Client: The target is a VCBS repeat-containing protein from Bacteroidota: MNKTLRLLPFFLLTIAACKAQNHEPSDFIPKGYAVFENYYGDLNNDGQEDCVVLIKKTDTANIVTNRFDQKVDRNRRGIIVLFKTAEGFRVADKNYDCFSSENEDGGVYFPPQLSVEINNEKLYLHYGHGRYGFWKYTFRFQNSNFELIGFDSSSNYGPIINKETSINFLTKKKLIKENTNENAEGGDEVFNETWGDVEIEHLIKLSDIKDFDELEMYDY

The starting minibinder is: MVDPDKLFHELVHALEEAFAELGISAEDALEFIEKILKDMGKVKMVEALNNGKPVKIRTKLKDGREVEIILVLKDRKVKYEVKDLTKQ

Predicted starting complex, target first:
């Protein structure tokens, strides 16, 4: 009789331990934030599909009137990186406020677009400026962080490439390609290539970037 | 100083806002922006803004209005002001 009653509390502890696991990406969203977009892929080479969650702040004080008398949402965005586990997910990295709002930087005809790509265990953060080019930041999980390993940008007008910049922070090399064909119409650019060295002591951590708009790649 | 490549994107977005305020279509705005960048030089405009100098653009719209667009770099963003010169 008494030996069977001692097993009941043990089973209750087992059930409580199972309920402590987080099973879905939405379980990791901090109070005052909402999911903006989800992306899936393997980021740590374990063959499991990890999740990148873009989040947006939900503060009503950031609903403002722009100069065209439109109410726009100026809440900043962030990122949470989740590694898949046997029973759910765990936080691998986070930065809650590093991206501008979806209504910053003007672009009335061609608004800039934030997107994520996961490929070959790399995290690509892409800002598309429509006909004007793009910026791309490449991160890899190493040293228990997502570290910035690459930067690529293009300065365009429509199909015409004015300038491309590529920085490899692992090899510490920079390539700048500048179009010298003043009459280019797209695909007929003539590039002057300039190679340089990058001076950097430590790779930038995703979690340490306060504002991607203020991250100055020109200074490398 | 703002990264010249990022400042170029800010510059063209500010011109888009200026033309939208003037009621110009997206297609016409692209044509005007292309002409402005060619005539004034995109490198020169970016350098002027990064040195704290306003960039002043005068253009005649297809509806006959003559306008001045003034660009300035403020708080790491390109701001614009539009003046209709036709009534002068």
């Amino acid at each position: 009789m008494n030996k069977t009653l001692r097993l009941l509390p043990f089973f209750l502890l087992t059930i409580a331990a199972c309920k402590a696991q987080n099973h879905e990406p939405s379980d990791f969203i901090p109070k005052g934030y909402a999911v903006f977009e989800n992306y899936y892929g393997d980021l740590n080479n374990d063959g499991q599909e990890d999740c990148v969650v873009l989040i947006k702040k939900t503060d009503t004080a950031n609903i403002v009137t722009n100069r065209f008398d439109q109410k726009v949402d100026r809440n900043r965005r962030g990122i949470i990186v989740l590694f898949k586990t046997a029973e759910g997910f765990r936080v691998a990295d986070k930065n809650y406020d590093c991206f501008s709002s979806e209504n910053e930087d003007g672009g009335v005809y061609f608004p800039p677009q934030l997107s994520v790509e996961i490929n070959n265990e790399k995290l690509y953060l892409h800002y598309g400026h429509g006909r004007y080019g793009f910026w791309k930041y490449t991160f890899r999980f190493q040293n228990s962080n997502f570290e910035l390993i690459g930067f690529d940008s293009s300065s365009n007008y429509g199909p015409i490439i004015n300038k491309e910049t590529s920085i490899n922070f692992l090899t510490k090399k920079k390539l700048i390609k500048e179009n010298t064909n003043e009459n280019a119409e797209g695909g007929d650019e003539v590039f002057n290539e300039t190679w340089g060295d990058v001076e950097i002591e430590h790779l930038i951590k995703l979690s340490d970037i306060k504002d991607f708009d203020e991250l100055e790649m020109y200074d490398y | 100083m703002v990264d010249p490549d990022k400042l170029f994107h800010e510059l063209v977005h500010a011109l888009e806002e200026a033309f939208a305020e003037l009621g110009i279509s997206a297609e016409d705005a692209l044509e005007f922006i292309e002409k402005i960048l060619k005539d004034m030089g995109k490198v020169k405009m970016v350098e002027a803004l990064n040195n704290g100098k306003p960039v002043k653009i005068r253009t005649k719209l297809k509806d006959g209005r003559e306008v001045e667009i003034i660009l300035v770099l403020k708080d790491r963003k390109v701001k614009y002001e539009v003046k209709d010169l036709t009534k002068q």

Consultant: All structures and outcomes here are computed, and none is measured by experiment.

Client: How does H9F+E16A compare with the start?

Consultant: It comes out behind in the prediction, so the start remains the reference. The swaps remove polar groups from the binder's first helix, but neither design docks reliably, leaving no contacts to explain the result.

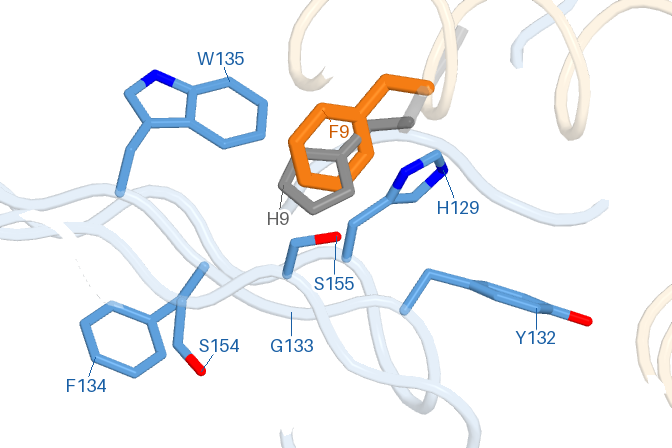
H9F, with the old side chain gray, the new one orange, and target residues including His129, Tyr132 and Trp135 blue. Each close-up shows one of several predicted models, with close polar atoms joined by dashes; some don't hold up in repeat predictions, and the text doesn't count them.

Client: What about S25L+K42P?

Consultant: This candidate is predicted to bind better and becomes the reference. The binder now takes a defined position. Pro42, in its third helix, rests against target Tyr157 and Asn162, while loop residue Leu25 grazes target Tyr109. Proline's ring suits an aromatic neighbour, though either swap could be responsible.

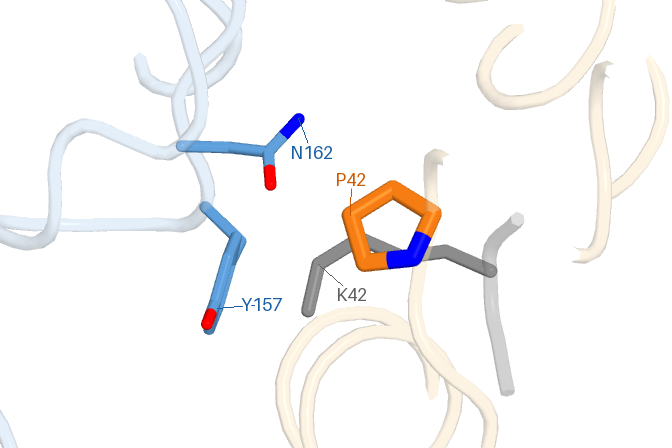
K42P beside target Tyr157 and Asn162.

Client: And adding A26L+K77H?

Consultant: The prediction is about level, so neither is kept. Leu26 reaches target Phe110 as well as Tyr109, which Ala26 already touches, and His77 only brushes target Glu214. Losses elsewhere, including binder Glu34 against target Tyr157, may offset the extra packing.

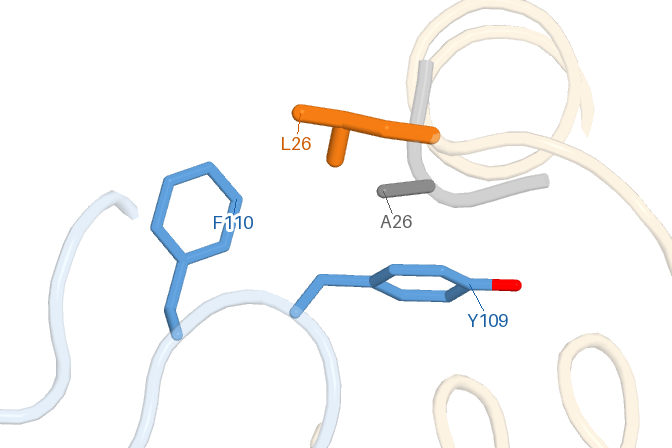
A26L with target Tyr109 and Phe110.

Client: What does D3G+K38L do?

Consultant: It is predicted to bind worse and has no reliable placement. In the reference, binder Asp3 hydrogen-bonds to the backbone of target Met217 and Tyr218, and binder Lys38 forms a salt bridge with target Glu185. Neither replacement can supply those side-chain bonds, which may explain the drop.

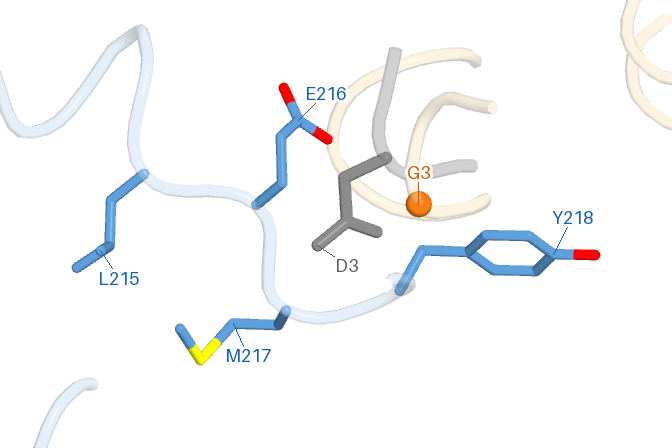
D3G near target Glu216, Met217 and Tyr218.

Client: How does D5H+Y80R fare?

Consultant: It falls behind in the prediction, and its docking is uncertain. Binder Asp5 pairs with target Lys163 and hydrogen-bonds to Ser153 and Thr165, a site that seems suited to an acid. On the binder's third strand, Tyr80 bonds to target Arg67, which another arginine might repel.

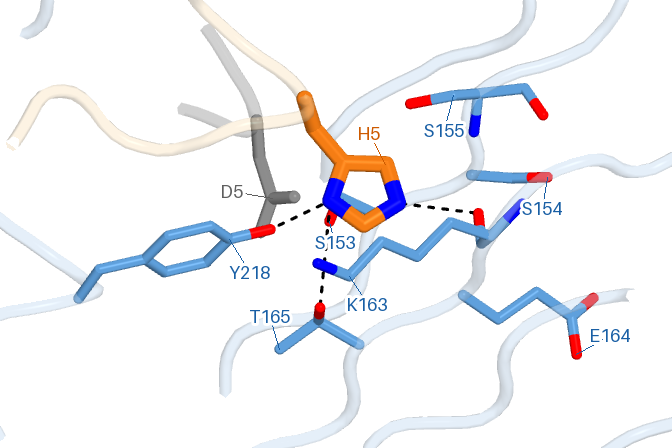
D5H among target Ser153, Lys163 and Thr165.

Client: What happens with A20L+A29V?

Consultant: Predicted binding is worse, with no settled arrangement. Both binder alanines lie against target Tyr109, and Ala20 also meets target Phe68 and Val108. Larger side chains may crowd these loops.

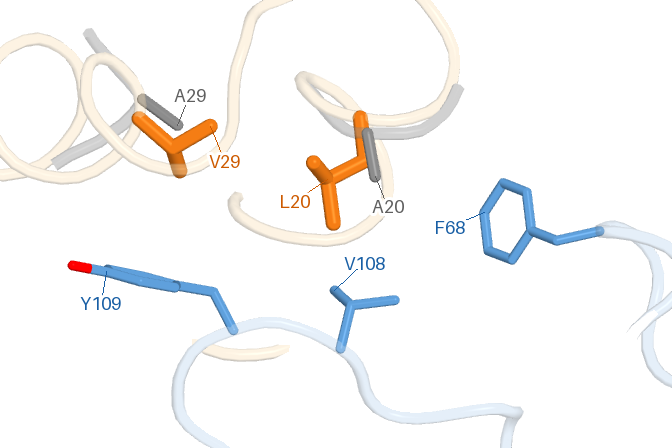
A20L+A29V with target Phe68, Val108 and Tyr109.

Client: And K6E+E21D?

Consultant: That comes out far behind in the prediction and loses its defined placement. Binder Lys6 hydrogen-bonds to target Tyr137 and the backbone of Phe212 and Leu215, whereas glutamate cannot donate to backbone carbonyls. Binder Glu21 only skims the target, making K6E the likelier cause.

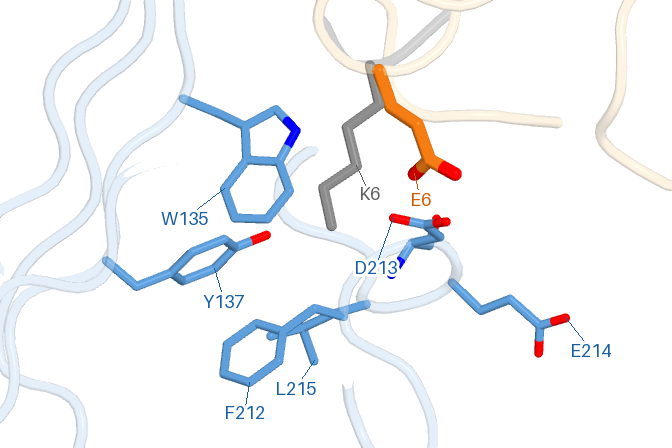
K6E, laid onto the earlier design's pose, near target Tyr137, Phe212 and Leu215.

Client: Where does F8M+L30E land?

Consultant: Behind the reference in the prediction, without a dependable fit. Binder Phe8 sits against target Tyr132, Ser155 and Asn156, and binder Leu30 against target Phe110 and Arg131. Removing a ring and putting a charge beside Phe110 probably disrupts this packing.

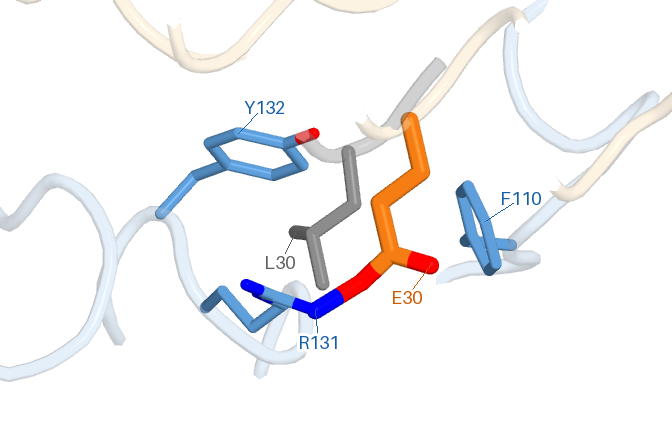
L30E beside target Phe110, Arg131 and Tyr132.

Client: What about V12L+I33K?

Consultant: It is predicted to bind much worse, and no clear docking emerges. Binder Val12 and Ile33 meet target Tyr132 from the first and second helices. That ring may be too closely enclosed to accept extra bulk, a charge, or both.

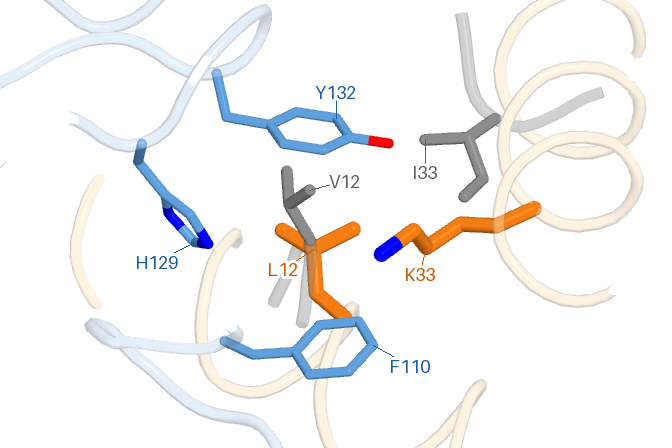
V12L+I33K around target Phe110, His129 and Tyr132.

Client: How does E34D+V43N do?

Consultant: It comes out ahead in the prediction, and both swaps carry forward. Binder Asn43 hydrogen-bonds to target Asn162, which valine hardly reaches. The shorter Asp34 keeps the salt bridge to target Arg131 while giving up contacts with Tyr157 and Gly158. The new polar pairing plausibly helps, but neither swap is isolated.

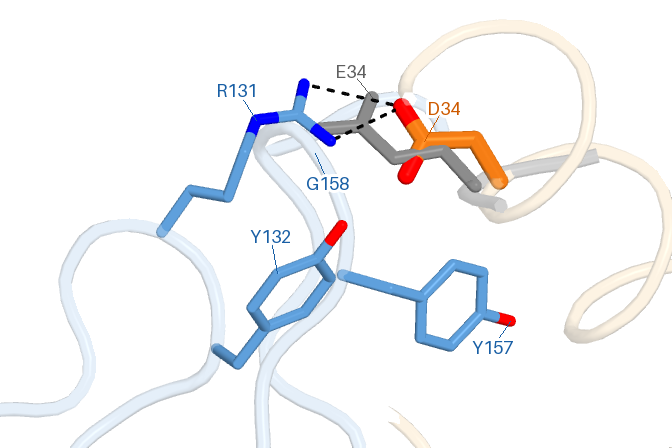
E34D with target Arg131, Tyr157 and Gly158.

Client: What comes of K6I+H9G?

Consultant: Predicted binding is far worse, and the placement becomes unreliable. Isoleucine cannot make the side-chain hydrogen bonds of binder Lys6. Glycine deletes the ring of binder His9, which nestles among target His129, Tyr132 and Phe134 and bonds to the target backbone. The first helix probably loses neighbouring anchors together.

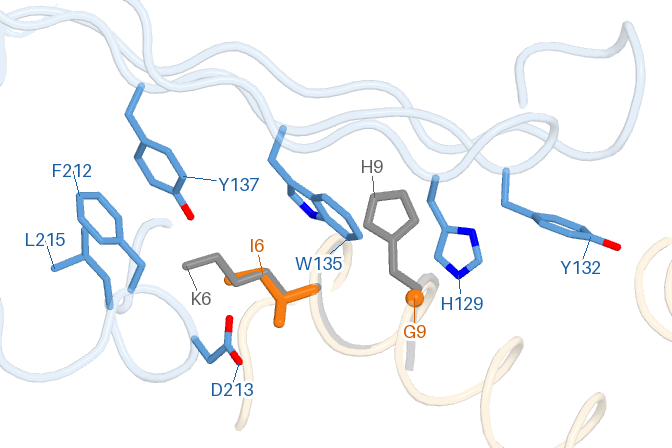
K6I+H9G among target His129, Tyr132, Trp135 and Tyr137.

Client: And H9L+I33L?

Consultant: This candidate trails far behind in the prediction. Binder Leu33 still touches target Tyr132, and Leu9 lies against target His129 and Trp135, but the histidine's hydrogen bonds vanish. Position 9 may prefer a flat ring, although the changed shape at 33 could also matter.

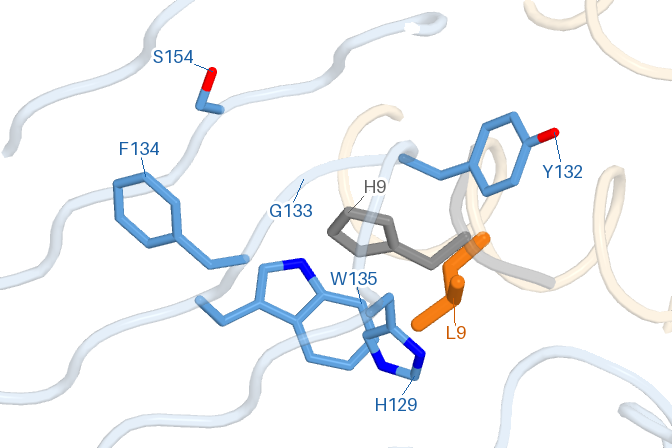
H9L beside target His129, Tyr132 and Trp135.

Client: How about K6G+N43S?

Consultant: It is predicted to bind worse. Binder Ser43 preserves the hydrogen bond to target Asn162, while Gly6 makes no lasting contact, which points toward the missing lysine. Binder His9 and His13 also lose hydrogen bonds to the target.

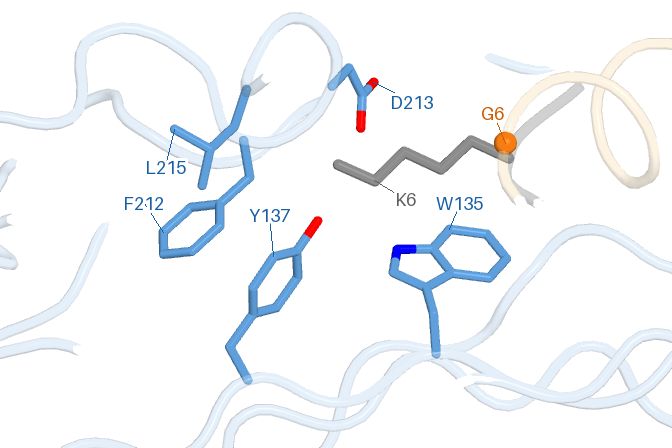
K6G near target Trp135, Tyr137, Phe212 and Leu215.

Client: What is the effect of P42N+K79Y?

Consultant: The prediction puts it far behind. Binder Asn42 stays against target Asn162 but loses Tyr157, and position 79 has no stable target contact with either side chain. Losing proline against tyrosine is a plausible cause, though effects on the binder's own fold are possible.

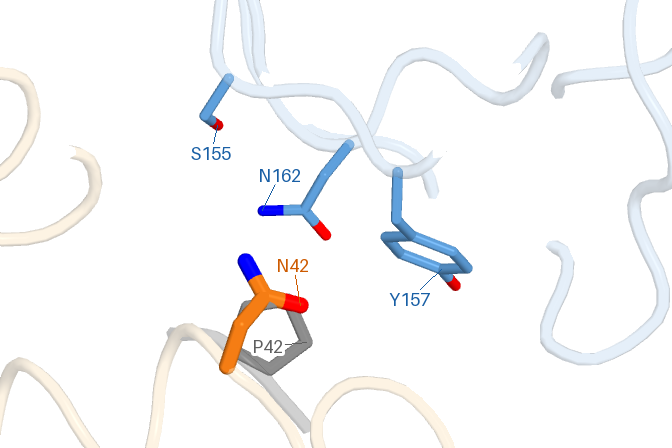
P42N with target Ser155, Tyr157 and Asn162.

Client: Where does E10K+E16A come out?

Consultant: Far ahead in the prediction, making it the reference. Binder Glu10 has no steady partner, whereas Lys10 forms a salt bridge with target Glu214 and bonds to the backbone of Asp213. Ala16 gives up glutamate's hydrogen bond to target Gly107 and its packing against Tyr109. A positive charge facing the acidic loop is the likelier benefit, since E16A also appears in the first candidate, which falls behind.

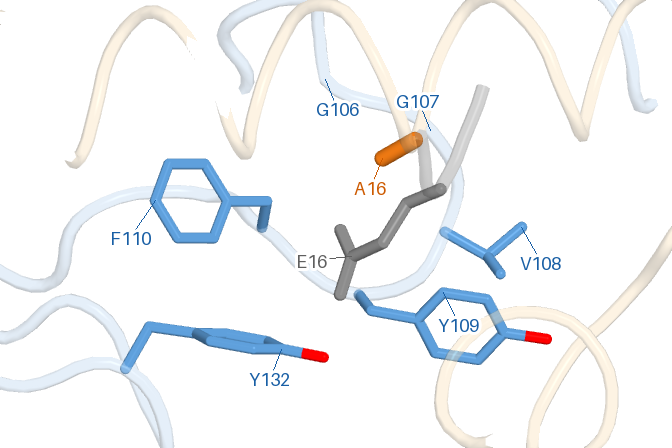
E16A beside target Gly106, Gly107 and Tyr109.

Client: What about P4E+D5H?

Consultant: It is predicted to bind much worse. Binder Glu4 takes over the salt bridge to target Lys163, but proline's contact with target Tyr220 goes. His5 lies against target Phe151, Ser153 and Met217 without aspartate's hydrogen bonds to Trp135 and Thr165. Moving the acid along the helix apparently cannot replace that network.

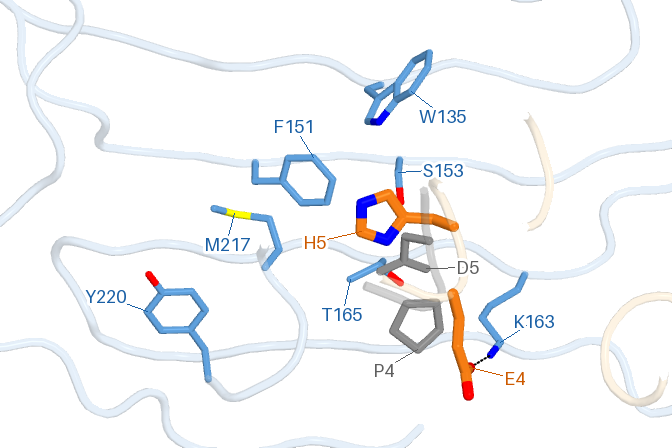
P4E+D5H among target Phe151, Lys163, Thr165 and Tyr220.

Client: And L25I+A26L?

Consultant: Predicted binding is essentially unchanged, and the reference stays. In this binder loop, position 25 trades target Phe68 for a light touch on Tyr109, and Leu26 settles against that same tyrosine. One hydrophobic contact seems to substitute for another.

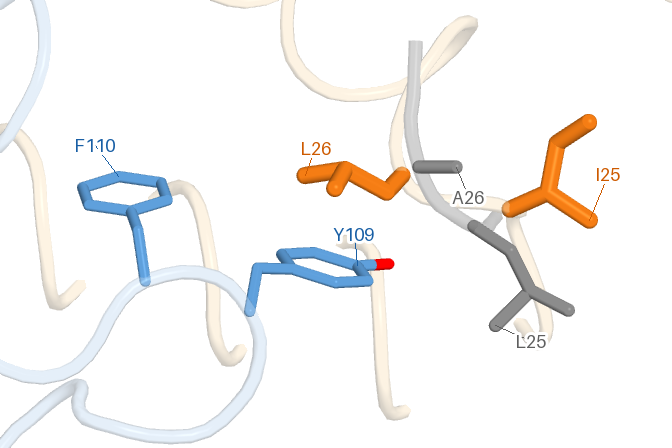
L25I+A26L near target Tyr109 and Phe110, with the old binder laid onto the new pose.

Client: How does H9F+H13Y compare?

Consultant: It roughly ties in the prediction and is not carried forward. Binder Phe9 loses histidine's hydrogen bonds but spreads across target His129 and Tyr132 through Trp135. Binder Tyr13 adds a hydrogen bond to target His129 and packing against Phe110. Either a ring suffices at 9, or Tyr13 compensates for a loss there.

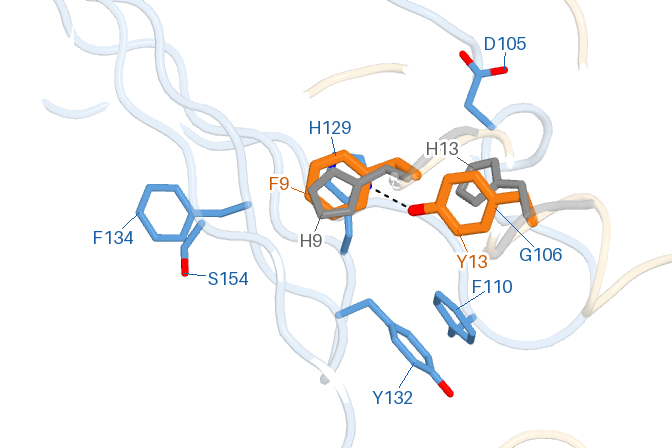
H9F+H13Y with target Phe110, His129, Tyr132 and Phe134.

Client: Which design ranks highest overall?

Consultant: The one combining S25L+K42P, E34D+V43N and E10K+E16A. It is predicted to bind far better than the start, with a confidently modelled interface: MVDPDKLFHKLVHALAEAFAELGILAEDALEFIDKILKDMGPNKMVEALNNGKPVKIRTKLKDGREVEIILVLKDRKVKYEVKDLTKQ

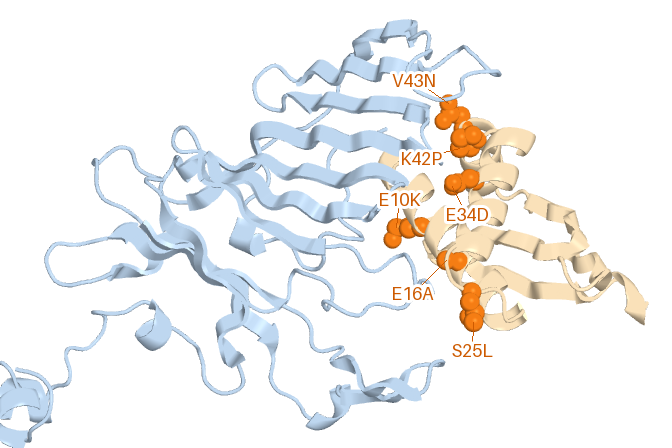
The final complex, with the target pale blue, the binder pale orange and side chains differing from the start as orange spheres.

Client: What does this target want from a binder?

Consultant: Because swaps come in pairs, individual roles are inferred. Along the binder's first helix, the predictions favor an acid at 5 for target Lys163 and Thr165, lysine at 6 for target Tyr137 and nearby backbone carbonyls, and a positive charge at 10 for target Glu214. Position 9 suits histidine against target His129 and Trp135, with phenylalanine tolerated alongside binder Tyr13.

They also favor hydrophobic side chains at binder positions 8, 12, 30 and 33 around target Tyr132, an acid at 34 for target Arg131, proline at 42 against target Tyr157, and a hydrogen-bonding residue at 43 for target Asn162. The binder loop at 25 and 26 accepts some hydrophobic variation.

The predictions argue against replacing binder Asp3, Asp5, Lys6 or Pro42, removing the ring at 9, adding charge at 30 or 33, and enlarging the alanines at 20 and 29 together.